Researcher: A lone phenylalanine sits on a strand at the binding site of this target, a DUF3304 domain-containing protein from Novosphingobium endophyticum.

The target sequence is: MLPVAAFLGSSIPAGACIPPTMDVVNRISSVIVEGEFVISDGGAGAGYIVPKRVKKGKRLTRYEVRWDPHEEEKLQSHEIDCMVSIPESGTSEIFYLFRNSNKMFNIIGRAGR

The starting antibody Fv is: VH: EVQLQQSGPVLVKPGASVKISCKASGYTNIAANFHWVRQSNGKSLEWIGRIQLVFEQTSYKHNFKDKASLTVDKSSSTAYMELHSLTSEDSAVYYCARTRLDYWGQGTTLTVSS VL: QAVVTQESALTTSPGETVTLTCRSSTGAITKNDYVNWVQEKPDHLFTGLIAGTTIRLPGVPARFSGSLIGDKAALTITGAQTEDEAIYFCALLYNGLWVFGGGTKLTVL

Modeller: That is F98. Target residues go unprefixed, H: and L: mark the heavy and light chains, and numbering is sequential along each. Every structure and outcome here is a computational prediction, not a measurement.

Researcher: L:N32, in CDR-L1, has no stable target contact. What happens to binding in the L:N32S variant?

Modeller: Predicted binding stays about level. Serine makes no lasting contact either, so the parent sequence stands.

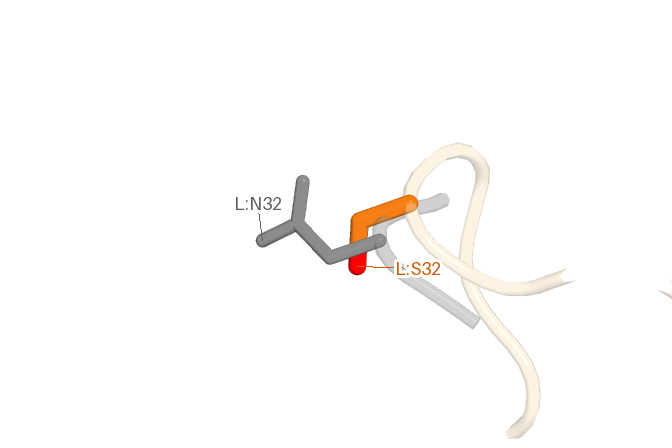
L:N32S has no target residue near enough to draw; close-ups show old side chains gray, new ones orange and target residues blue. Throughout, dashed lines are the polar contacts of just the one model drawn; some don't hold up in repeat predictions, and the text doesn't count them.

Researcher: H:N29, in CDR-H1, grazes E71 and M83. I only have budget for improvements. Does H:N29E qualify?

Modeller: It doesn't; predicted binding is flat. Glutamate reaches D68, but pairing two acids probably offers little.

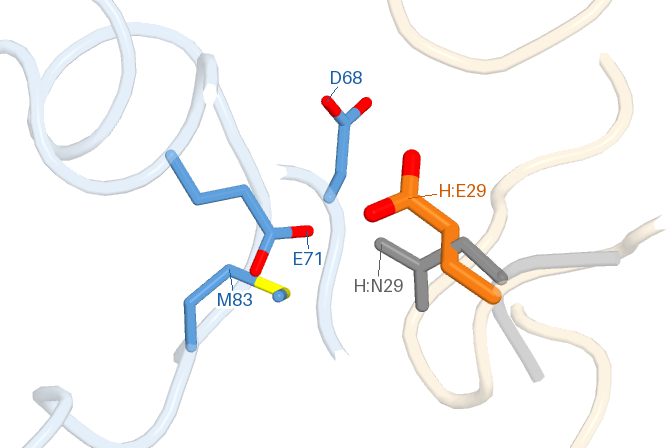
H:N29E with target D68, E71 and M83.

Researcher: H:V54, in CDR-H2, brushes I28 and F98. Does H:V54F sacrifice binding strength?

Modeller: Yes, predicted strength falls, and no reliable pose emerges. The ring may be too bulky here.

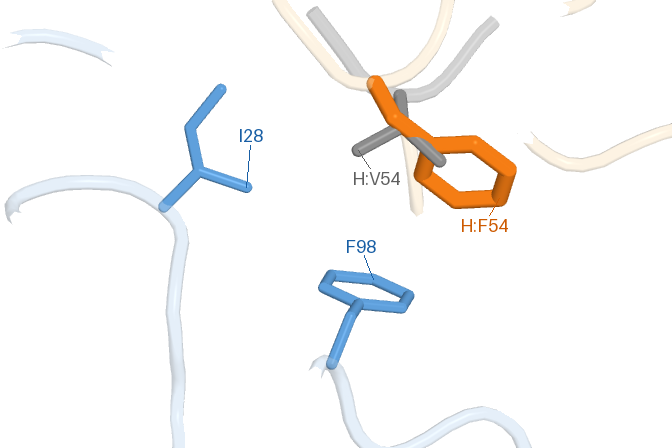
H:V54F with target I28 and F98.

Researcher: H:A31 only skims M83. Would H:A31W together with H:V54I, beside I28 and F98, leave binding unaffected?

Modeller: No, predicted binding rises sharply, making this the parent sequence. The pose shifts: tryptophan lies against C82, M83, V84 and I108, and isoleucine against I28, F98 and I108. Burying more nonpolar surface probably outweighs the contacts lost at D81 and L75, though this variant cannot apportion the credit.

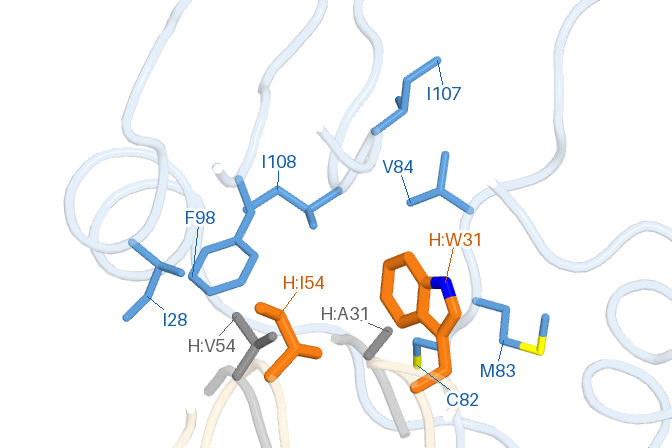
H:A31W and H:V54I with target I28, M83, V84, F98 and I108.

Researcher: H:I30 rests against N106, and H:F55 against P20, V24, V25, I28 and I108. Is the variant with H:I30T and H:F55V a stronger binder than the parent sequence?

Modeller: No, it is predicted to be far weaker, with no dependable pose. Valine may be too small to cover that hydrophobic patch, but threonine could also contribute.

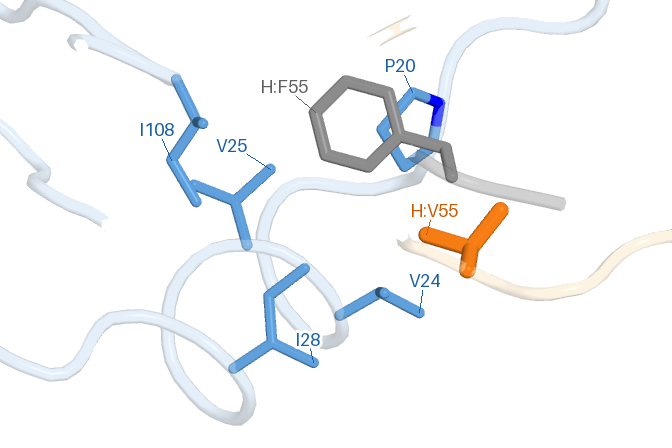
H:F55V with target P20, V24, V25, I28 and I108.

Researcher: At those same contacts, would H:I30V with H:F55I bind less well?

Modeller: Yes, far less well in the prediction, again without a trustworthy pose. Both remain hydrophobic, so size or shape seems to matter at one or both positions.

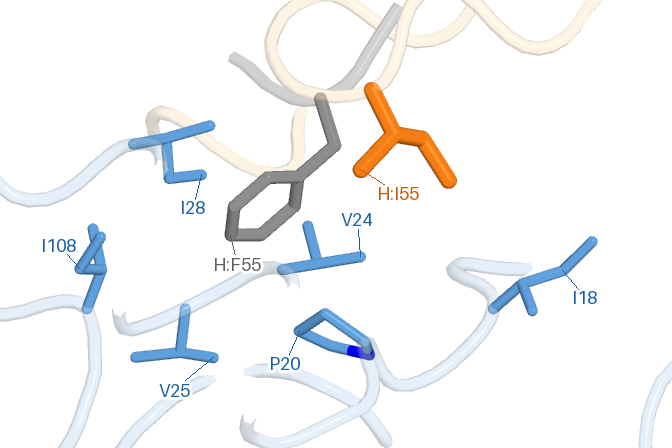
H:F55I with target P20, V24, V25, I28 and I108.

Researcher: H:F55 covers that patch, while L:Y34 touches G15 and H78. What happens with H:F55H plus L:Y34I?

Modeller: Predicted binding drops steeply, and the pose is uncertain. Histidine may be too polar for the patch, although the loss of tyrosine confounds that reading.

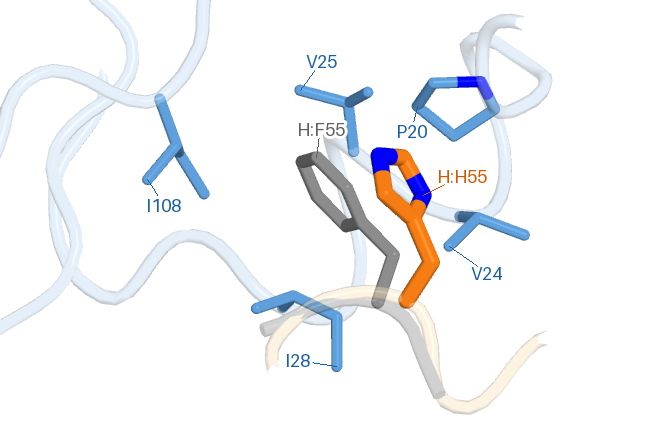
H:F55H, laid onto the earlier design's pose, with target P20, V24, V25, I28 and I108.

Researcher: H:N29 now just grazes D68. Does H:N29S earn a place in my budget?

Modeller: It does; predicted binding goes up, and this becomes the parent sequence. Serine hydrogen-bonds to E71, and H:Y27 gains a hydrogen bond there too. The small hydroxyl side chain plausibly lets the loop settle against this acid.

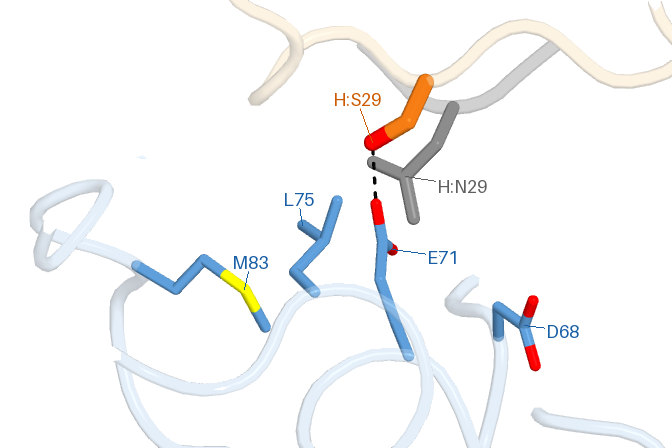
H:N29S with target D68, E71, L75 and M83.

Researcher: L:K31 has no persistent contact, and L:I55, in CDR-L2, leans on Q76. Does L:K31T with L:I55K cost binding strength?

Modeller: No, predicted strength improves, and both join the parent sequence. Threonine stays out of contact and lysine merely brushes E73. The gain may be indirect: L:N36 now hydrogen-bonds to Q76, L:W98 rests against it, and H:Y27 meets K74. Neither mutation can be credited alone.

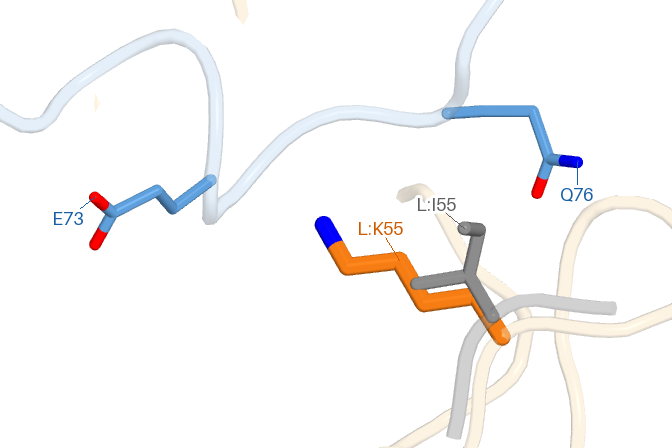
L:I55K with target E73 and Q76.

Researcher: H:W31 nestles against E71, L75, M83, V84 and I108. Would H:W31F leave binding unchanged?

Modeller: No, predicted binding drops. Phenylalanine keeps E71, M83 and V84 but loses L75 and I108. Despite new contacts from H:S29 and H:Q57, tryptophan's larger ring system seems to fill this surface better.

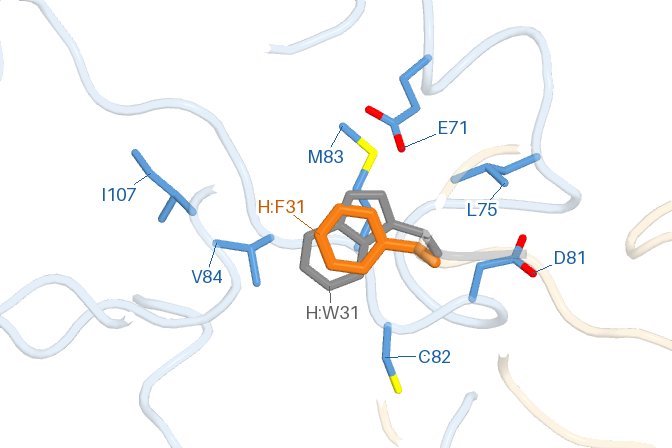
H:W31F with target E71, L75, M83 and V84.

Researcher: H:S29 hydrogen-bonds to E71, and L:Y34 touches H78. Is H:S29K with L:Y34S stronger than the parent sequence?

Modeller: No, it is modelled as weaker. The new serine still touches H78, and lysine forms salt bridges with D68 and E71, but near the target's positive K74. The pose shifts, costing H:Y27 and H:W31 contacts, which may outweigh the new charge pairing.

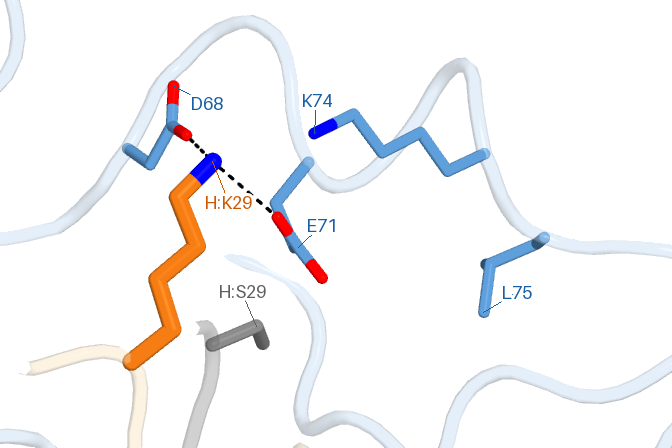
H:S29K with target D68, E71, K74 and L75.

Researcher: L:Y34 touches H78, and L:N36 hydrogen-bonds to Q76. Would L:Y34V with L:N36T bind less well?

Modeller: Yes, the prediction is weaker. Valine retains H78, but threonine lets go of Q76. That missing hydrogen bond is a plausible cause, though the smaller side chain at L:34 may also matter.

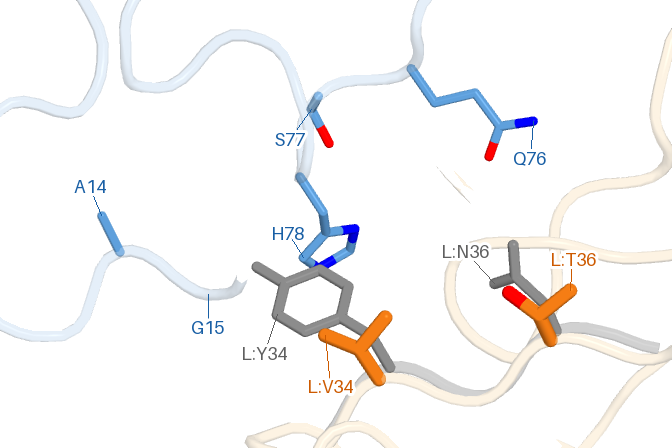
L:Y34V and L:N36T with target Q76, S77 and H78.

Researcher: H:S29 holds E71, while H:N33 has no regular partner. What happens with H:S29K plus H:N33R?

Modeller: Binding likely goes down. Lysine forms a salt bridge with D68, and arginine with E79. Yet lysine again approaches K74, which H:Y27 stops touching. Repulsion may contribute, and exposed salt bridges often barely repay the cost of shedding water.

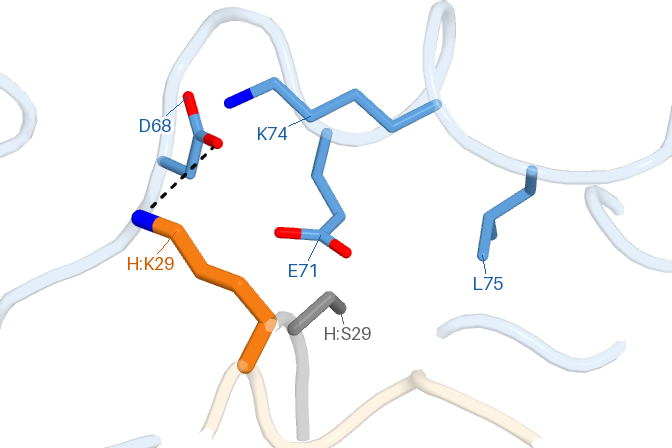
H:S29K with target D68, E71, K74 and L75.

Researcher: H:I54 contacts I28, F98 and I108; L:Y94, in CDR-L3, makes no firm contact. Is H:I54V with L:Y94N an improvement worth funding?

Modeller: It isn't; predicted binding falls. Valine keeps only F98, asparagine stays clear of the target, and H:Y27 loses its hydrogen bond to D68. Valine's shorter reach is a likely factor, though it is not isolated.

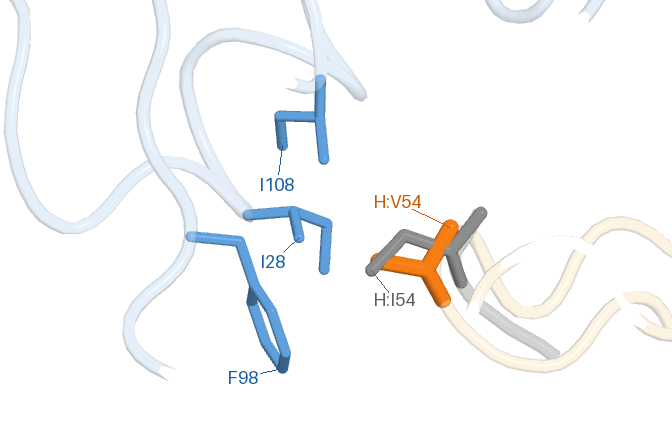
H:I54V with target I28, F98 and I108.

Researcher: H:I30 rests against N106. Does H:I30H sacrifice strength?

Modeller: Yes, predicted strength falls greatly. Histidine touches F98 and N106 and even hydrogen-bonds to the latter, so the contacts don't explain the loss.

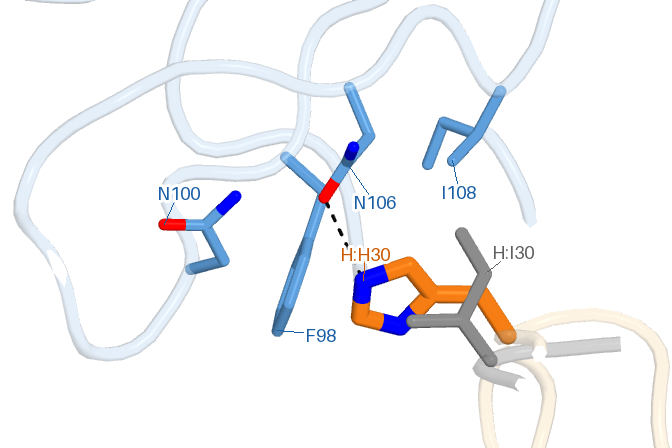
H:I30H with target F98, N100, N106 and I108.

Researcher: H:Y27 hydrogen-bonds to D68 and E71 and lies along K74. Would H:Y27D leave binding unaffected?

Modeller: Yes, predicted binding is essentially unaffected, so the parent sequence stays. Aspartate forms a salt bridge with K74, perhaps offsetting the lost hydrogen bonds and its closeness to negative D68.

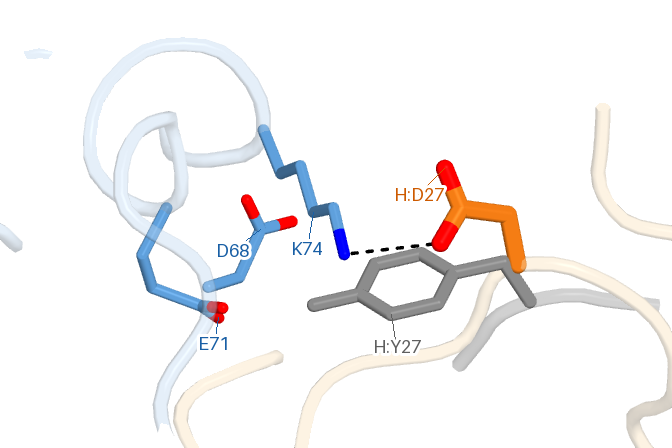
H:Y27D with target D68, E71 and K74.

Researcher: H:S29 hydrogen-bonds to E71, and L:K55 brushes E73. Is H:S29N with L:K55T a stronger binder?

Modeller: No, it is predicted to be weaker. Asparagine only grazes E71 and K74, threonine has no stable contact, H:Y27 loses its bond to D68, and H:W31 loses E71. This fits serine's earlier advantage, though the light-chain mutation may share the blame.

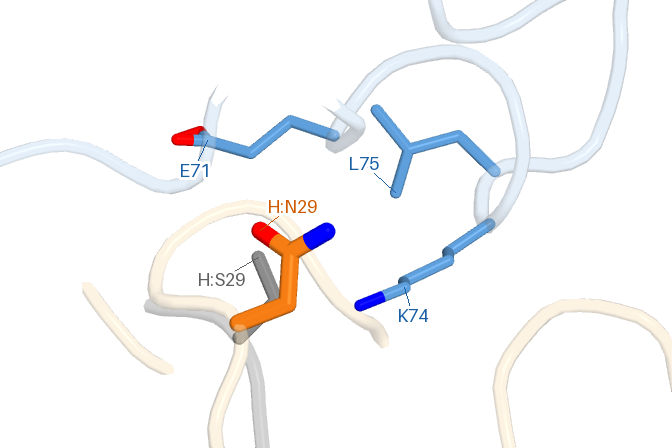
H:S29N with target E71, K74 and L75.

Researcher: Which design is best overall?

Modeller: The one carrying H:N29S, H:A31W, H:V54I, L:K31T and L:I55K. It is predicted to bind far better than the start, with a confidently modelled interface.

Its sequence is: VH: EVQLQQSGPVLVKPGASVKISCKASGYTSIWANFHWVRQSNGKSLEWIGRIQLIFEQTSYKHNFKDKASLTVDKSSSTAYMELHSLTSEDSAVYYCARTRLDYWGQGTTLTVSS VL: QAVVTQESALTTSPGETVTLTCRSSTGAITTNDYVNWVQEKPDHLFTGLIAGTTKRLPGVPARFSGSLIGDKAALTITGAQTEDEAIYFCALLYNGLWVFGGGTKLTVL

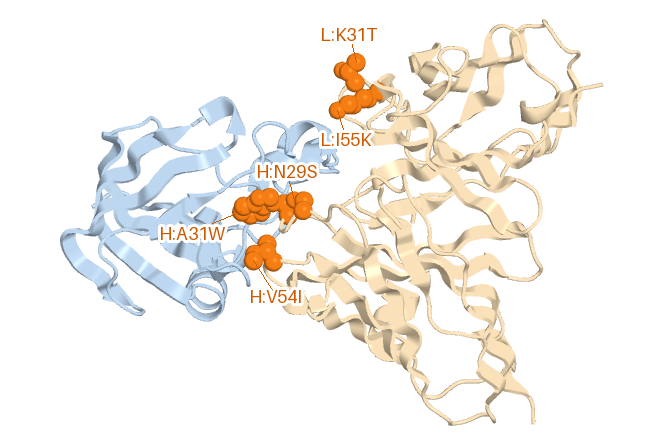
The final complex, with the target pale blue, the binder pale orange and side chains that differ from the start as orange spheres.

Researcher: What does this target want from a binder?

Modeller: The predictions favor well-fitted hydrophobic side chains: tryptophan at H:31 against L75, M83, V84 and I108, isoleucine at H:54 against I28 and F98, and isoleucine at H:30 beside N106. They also favor keeping H:F55 over P20, V24 and V25, although its replacements always come with a second mutation.

Around those, they favor neutral hydrogen bonders: serine at H:29 for E71 and, less certainly, asparagine at L:36 for Q76. L:Y34 by H78 and the L:T31 and L:K55 pair are worth retaining, while H:27 tolerates tyrosine or aspartate.

They disfavor phenylalanine at H:54, histidine at H:30, smaller residues at H:31 or H:55, and variants placing lysine at H:29 near the target's K74. An added salt bridge is no guarantee of better predicted binding here.